User: The target is 50S ribosomal protein L7 from an Acholeplasmataceae bacterium.

Target sequence: MNRSKVLGYLGLARRANRLIAGSDAALWALSQGKARLVFIASDAARNTVNKFANKCHASNVPMINEYSSEELSKAIGKTLCKVLTVTDRGFSQAILGQLNGGIK

Starting binder: SKEIAEKLLEALRNGDKDAFDYYAPQLFPGEPYPGIYSKEELKNDPEKRKDAREMVSVLLRVLIDDGSKESLEKAASIVEELIAAN

Backbone model:
């Protein structure tokens, strides 16, 4: 898995207005069917991780929990980001292709 | 090169997705856009050049598929920056 490439795609998704930051925004995107991939900071509170795991599962949206808040925030040029939502299928597919260590 | 970039700009202006698919992979970025790799990193690391090309291609594809005036203008600006970097 190439961590810098995944984080790079997040930066590009943000610049293309295809990334939403924040817990409330992520819940909105999930409820509207606009979420394609959700990142939850690895250092987020356990109840936050569990909440999004349940919501993402219910919406059939992949969730990634392997990047710290610092890594996510730096990737998009912000601070204190714990939840990021990719809203574009092209970016989500590119990112998931970098993380493809499972199903062949 | 400059000819490939000009054809890519024409494809973007016309919304020609087939031409975009043909020319975009042939464009070699000389500059980090949008800024995850420095110019020095791209100069010194072939794997980062490969990554940057792939990432820019995804970005341009997203923008051309969107097709809005703002998206197409952003895509054209990105291509012009790539031309200027070489």

Advisor: All structures and outcomes here are computed predictions, with no binding measurements behind them.

User: The first trial changes binder tyrosine 37 to arginine, methionine 55 to tyrosine and serine 71 to aspartate. What happens?

Advisor: Predicted affinity decreases sharply, so the starting binder remains the working design. Its Met55 lies against target Lys5, Gly8 and Tyr9, while Tyr37 and Ser71 graze target Ser4 and Arg18. The variant cannot be placed reliably. A ring may fit poorly where flexible methionine sits, but no substitution is tested alone.

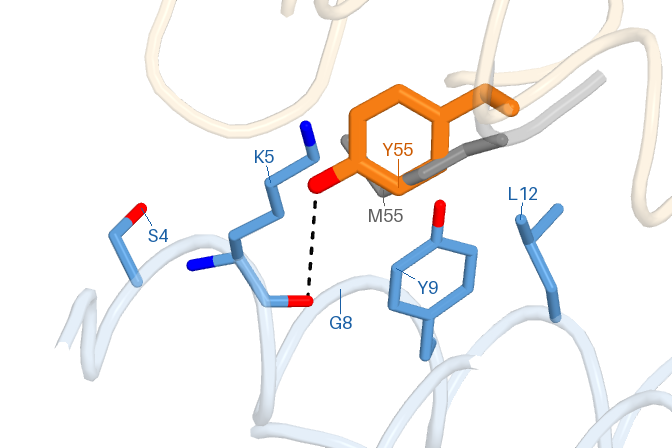
Binder methionine 55 to tyrosine near target Lys5, Gly8 and Tyr9, with the old side chain gray, the new orange and target residues blue. Dashes in these pictures mark polar contacts in a single prediction; the text counts only contacts that most of the models share.

User: What about proline 32 to leucine, leucine 59 to alanine and valine 62 to isoleucine?

Advisor: This comes out ahead and becomes the working design. Binder Ala59 keeps leucine's contacts with target Leu12 and Phe91, and position 62 shifts from target Asp88 and Phe91 to Gly90 and Phe91. Position 32 makes no lasting contact. Binder Ile36 and Leu63 gain target Leu7 and Ala16, while binder Val58 loses some packing and Lys74 a hydrogen bond. A smaller residue at 59 may let the helix settle differently.

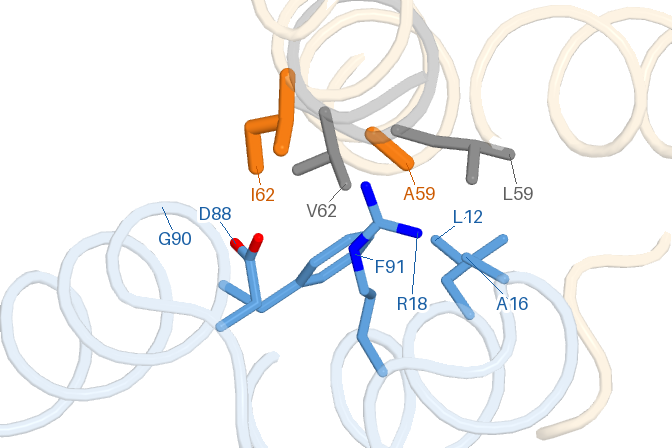
Binder valine 62 to isoleucine and leucine 59 to alanine, near target Leu12, Gly90 and Phe91.

User: And tyrosine 33 to histidine, isoleucine 62 to leucine and isoleucine 78 to threonine?

Advisor: The calculation disfavors them. Binder Leu62 still meets target Gly90 and Phe91, and Thr78 still brushes target Arg15, but His33 loses tyrosine's light touch on that arginine. These small differences leave the cause unclear.

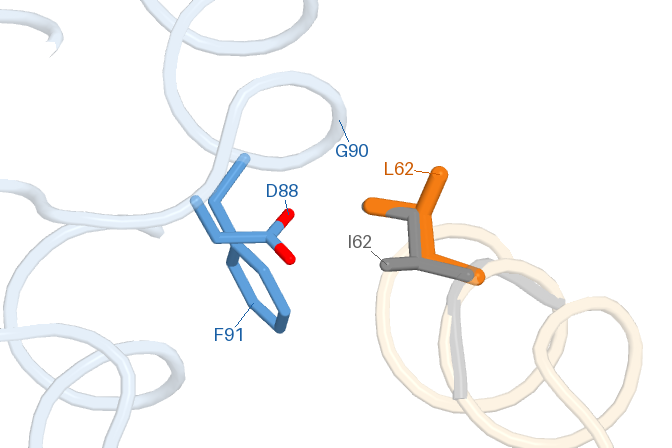
Binder isoleucine 62 to leucine, beside target Asp88, Gly90 and Phe91.

User: How about methionine 55 to glutamine, alanine 59 to leucine and isoleucine 62 to valine?

Advisor: The variant comes out far behind, with no dependable binding arrangement. Binder Leu59 and Val62 were both accommodated at the start, so suspicion falls on polar glutamine replacing methionine against target Gly8 and Tyr9.

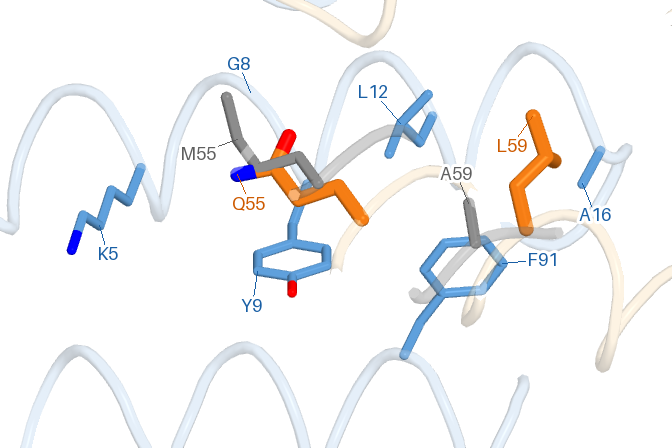
Binder methionine 55 to glutamine and alanine 59 to leucine, near target Tyr9, Leu12 and Phe91.

User: Aspartate 51 to glycine, with alanine 59 to leucine?

Advisor: Predicted affinity decreases steeply, and the binder's placement becomes uncertain. Glycine removes the side chain that forms a salt bridge with target Lys5 and may loosen the helix. Leucine adds bulk by target Leu12 and Phe91, possibly undoing the earlier gain.

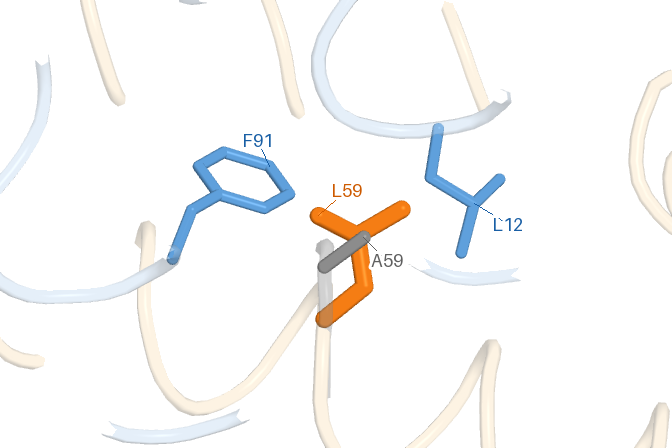
Binder alanine 59 to leucine, beside target Leu12 and Phe91.

User: What of glutamate 54 to methionine, aspartate 66 to glutamate and isoleucine 78 to leucine?

Advisor: They are strongly disfavored by the calculation. Binder position 54 loses its salt bridge to target Lys5. Binder Glu66 keeps the bridge to target Arg18 but approaches the target's negative Asp88. Either change could outweigh the fuller contact of binder Leu78 with target Arg15.

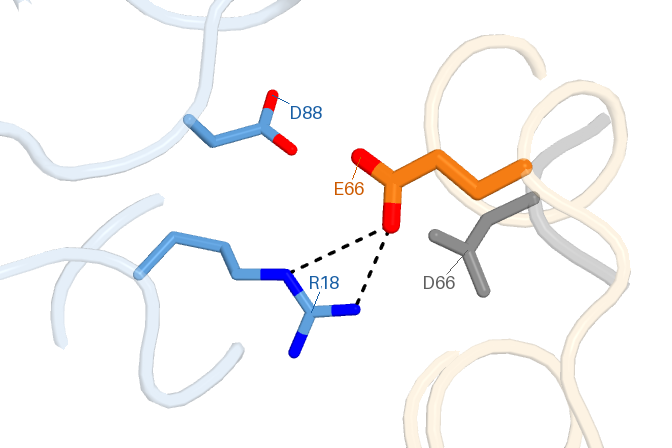
Binder aspartate 66 to glutamate, with target Arg18 and Asp88.

User: Next, methionine 55 to arginine, alanine 59 to isoleucine and glutamate 70 to alanine?

Advisor: This falls far behind in the prediction, yielding no trustworthy complex. It puts charge and bulk at two nonpolar binder contacts and removes the side chain that hydrogen-bonds to target Asn17. Any of these might be responsible.

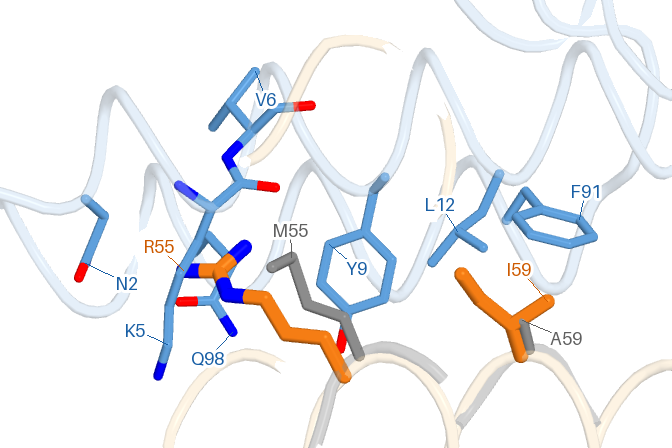
Binder methionine 55 to arginine and alanine 59 to isoleucine, overlaid on the working design's pose near target Tyr9, Leu12 and Phe91.

User: Serine 71 to phenylalanine and lysine 74 to asparagine?

Advisor: Predicted affinity decreases. Binder position 71 trades a hydrogen bond to target Arg18 for packing, while 74 trades packing against target Ala16 for a hydrogen bond to its backbone. The original pairings may suit this patch better.

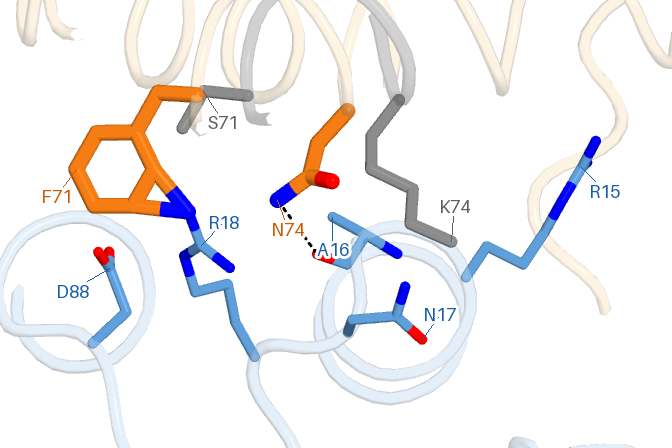
Binder lysine 74 to asparagine and serine 71 to phenylalanine, near target Ala16 and Arg18.

User: What about methionine 55 to phenylalanine and valine 58 to phenylalanine?

Advisor: The calculation heavily disfavors the pair and finds no convincing placement. Both original binder residues rest against target Tyr9. Their replacements are also hydrophobic, which suggests that size and shape matter here.

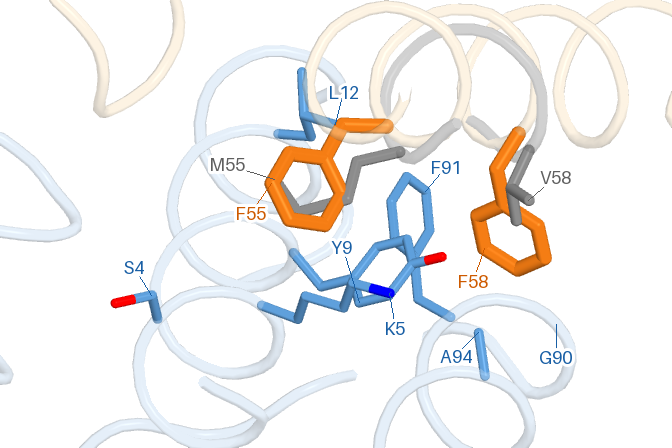
Binder methionine 55 and valine 58, each to phenylalanine, near target Tyr9 and Phe91.

User: And leucine 9 to lysine, glycine 30 to glutamine and glutamate 31 to tyrosine?

Advisor: Predicted affinity increases, and all three enter the working design. None of these binder positions touches the target consistently, before or after, so contacts do not explain the gain.

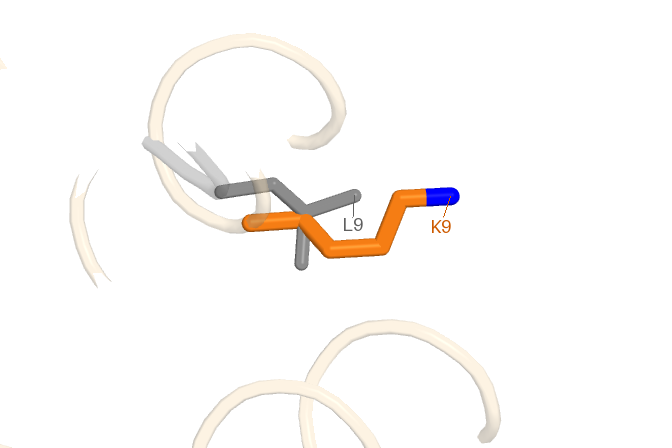
Binder leucine 9 to lysine, with no target residue close enough to show.

User: Lysine 2 to asparagine and isoleucine 36 to proline?

Advisor: The pair is favored by the calculation and carried forward. Binder Pro36 keeps isoleucine's contact with target Gly8 and adds Ser4, while position 2 stays off the interface. Target Arg15 now lies against binder Ile78 instead of Tyr33. Proline may steady the loop, though its effect is not isolated.

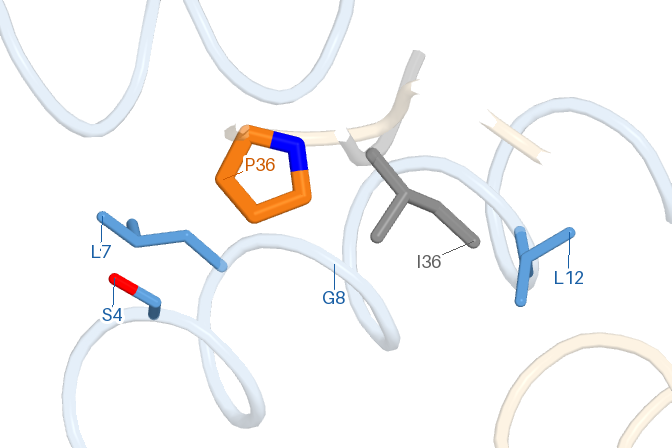
Binder isoleucine 36 to proline, near target Ser4 and Gly8.

User: How do aspartate 21 to asparagine, valine 56 to methionine and isoleucine 78 to leucine fare?

Advisor: Predicted affinity is essentially unchanged, so the working design stays. Binder Met56 meets target Leu12 more fully than valine, Leu78 preserves packing with target Arg15, and position 21 remains uninvolved. Extra contact need not bring a gain.

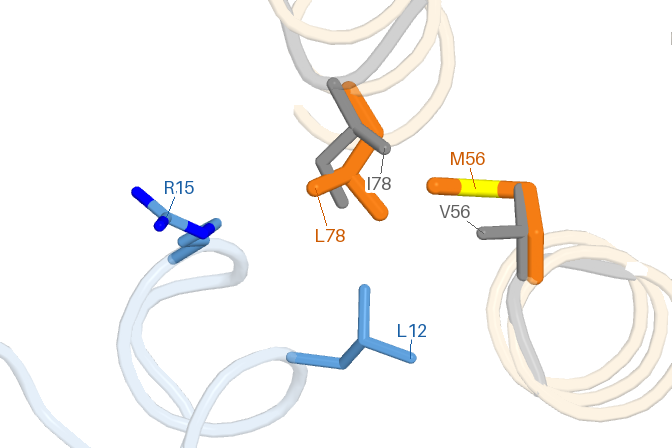
Binder isoleucine 78 to leucine and valine 56 to methionine, with target Leu12 and Arg15.

User: Alanine 19 to glycine, phenylalanine 28 to leucine and proline 34 to glutamine?

Advisor: These come out ahead in the prediction and join the working design. Neither the old nor the new residues hold a target contact, leaving the improvement unexplained.

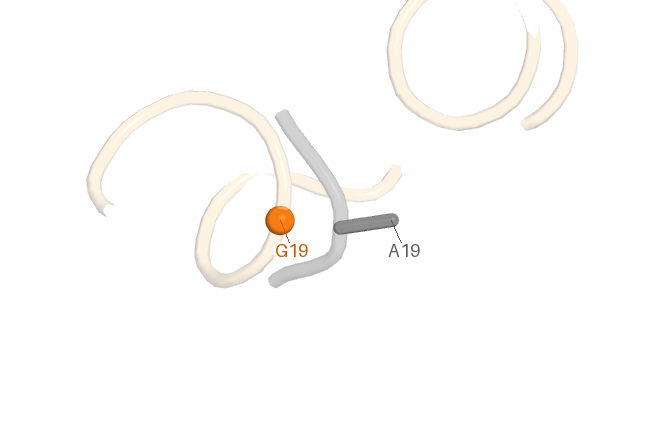
Binder alanine 19 to glycine, with no target residue near enough to draw.

User: What about proline 36 to serine, tyrosine 37 to glutamine and serine 71 to asparagine?

Advisor: Predicted affinity decreases greatly. Binder position 36 leaves target Ser4 and Gly8 for the target's Lys74, and 37 loses target Ser4, suggesting a displaced loop. Binder Asn71 retains the hydrogen bond to target Arg18, but binder Asp66 loses its salt bridge there.

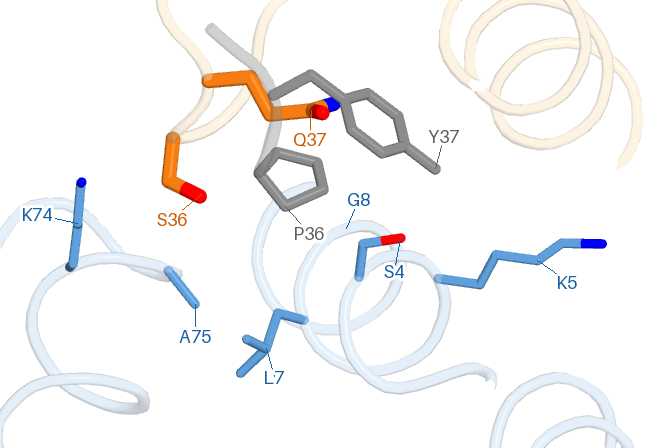
Binder proline 36 to serine and tyrosine 37 to glutamine, with target Ser4, Gly8 and Lys74.

User: Glutamate 54 to arginine, glutamate 70 to valine and isoleucine 78 to valine?

Advisor: This set comes out far behind. The binder's glutamates had formed salt bridges with target Lys5 and Arg18, and both disappear. Binder Arg54 only skims target Tyr9, and the shorter Val78 scarcely reaches target Arg15. Lost charge pairing is a plausible cause.

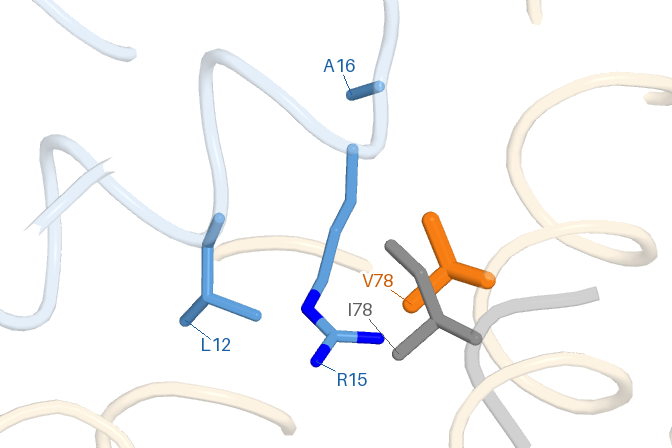
Binder isoleucine 78 to valine, near target Leu12, Arg15 and Ala16.

User: And glutamate 47 to methionine, aspartate 51 to proline and lysine 74 to glutamate?

Advisor: The calculation strongly disfavors them. Binder position 51 loses its packing and salt bridge with target Lys5, and binder Pro36 leaves target Ser4 and Gly8. Position 47 has no lasting contact either way. Binder Glu74 trades target Ala16 for bonds to Asn17 and Arg18, and binder Ser77 hydrogen-bonds to target Arg15, apparently without compensating. Proline may also distort the helix.

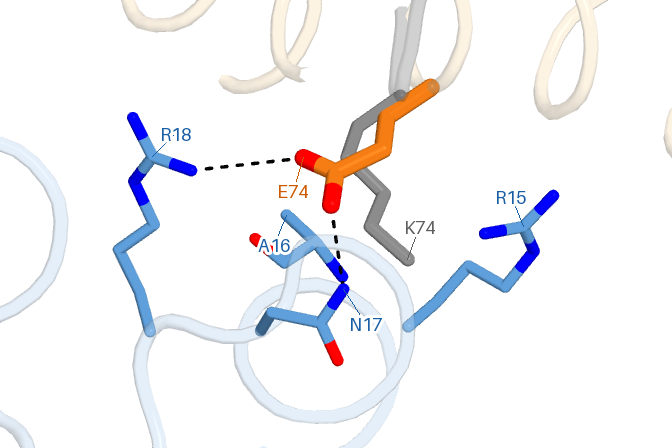
Binder lysine 74 to glutamate, near target Ala16, Asn17 and Arg18.

User: Which design is best overall, and what does this target want?

Advisor: The working design from the thirteenth trial comes out far ahead of the start, with a confidently predicted interface.

Its sequence: SNEIAEKLKEALRNGDKDGFDYYAPQLLPQYLYQGPYSKEELKNDPEKRKDAREMVSVALRILIDDGSKESLEKAASIVEELIAAN

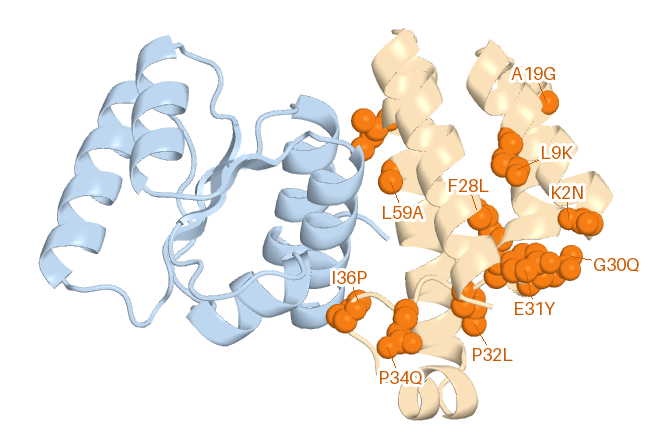
The whole complex, with the target pale blue, the binder pale orange and side chains that differ from the start as orange spheres.

The predictions favor a binder helix with a closely fitted nonpolar face: flexible Met55 against target Lys5, Gly8 and Tyr9, compact Val58 against Tyr9, small Ala59 against Leu12 and Phe91, Ile62 against Gly90 and Phe91, and Leu63 against Ala16.

Around that face, they favor acidic binder residues opposite the target's positive charges: Asp51 and Glu54 for Lys5, Asp66 and Glu70 for Arg18, and Glu81 for Arg15. Binder Ser71 hydrogen-bonds to target Arg18, while binder Lys74 and Ile78 rest on target Ala16 and Arg15. The rings of binder Tyr33, Pro36 and Tyr37 cover target Ser4, Gly8 and Leu12.

The predictions disfavor variants that replace binder Met55, enlarge 58 or 59, remove the acids facing target Lys5, or put serine and glutamine at 36 and 37. Because every trial combines substitutions, each single-position preference remains an inference.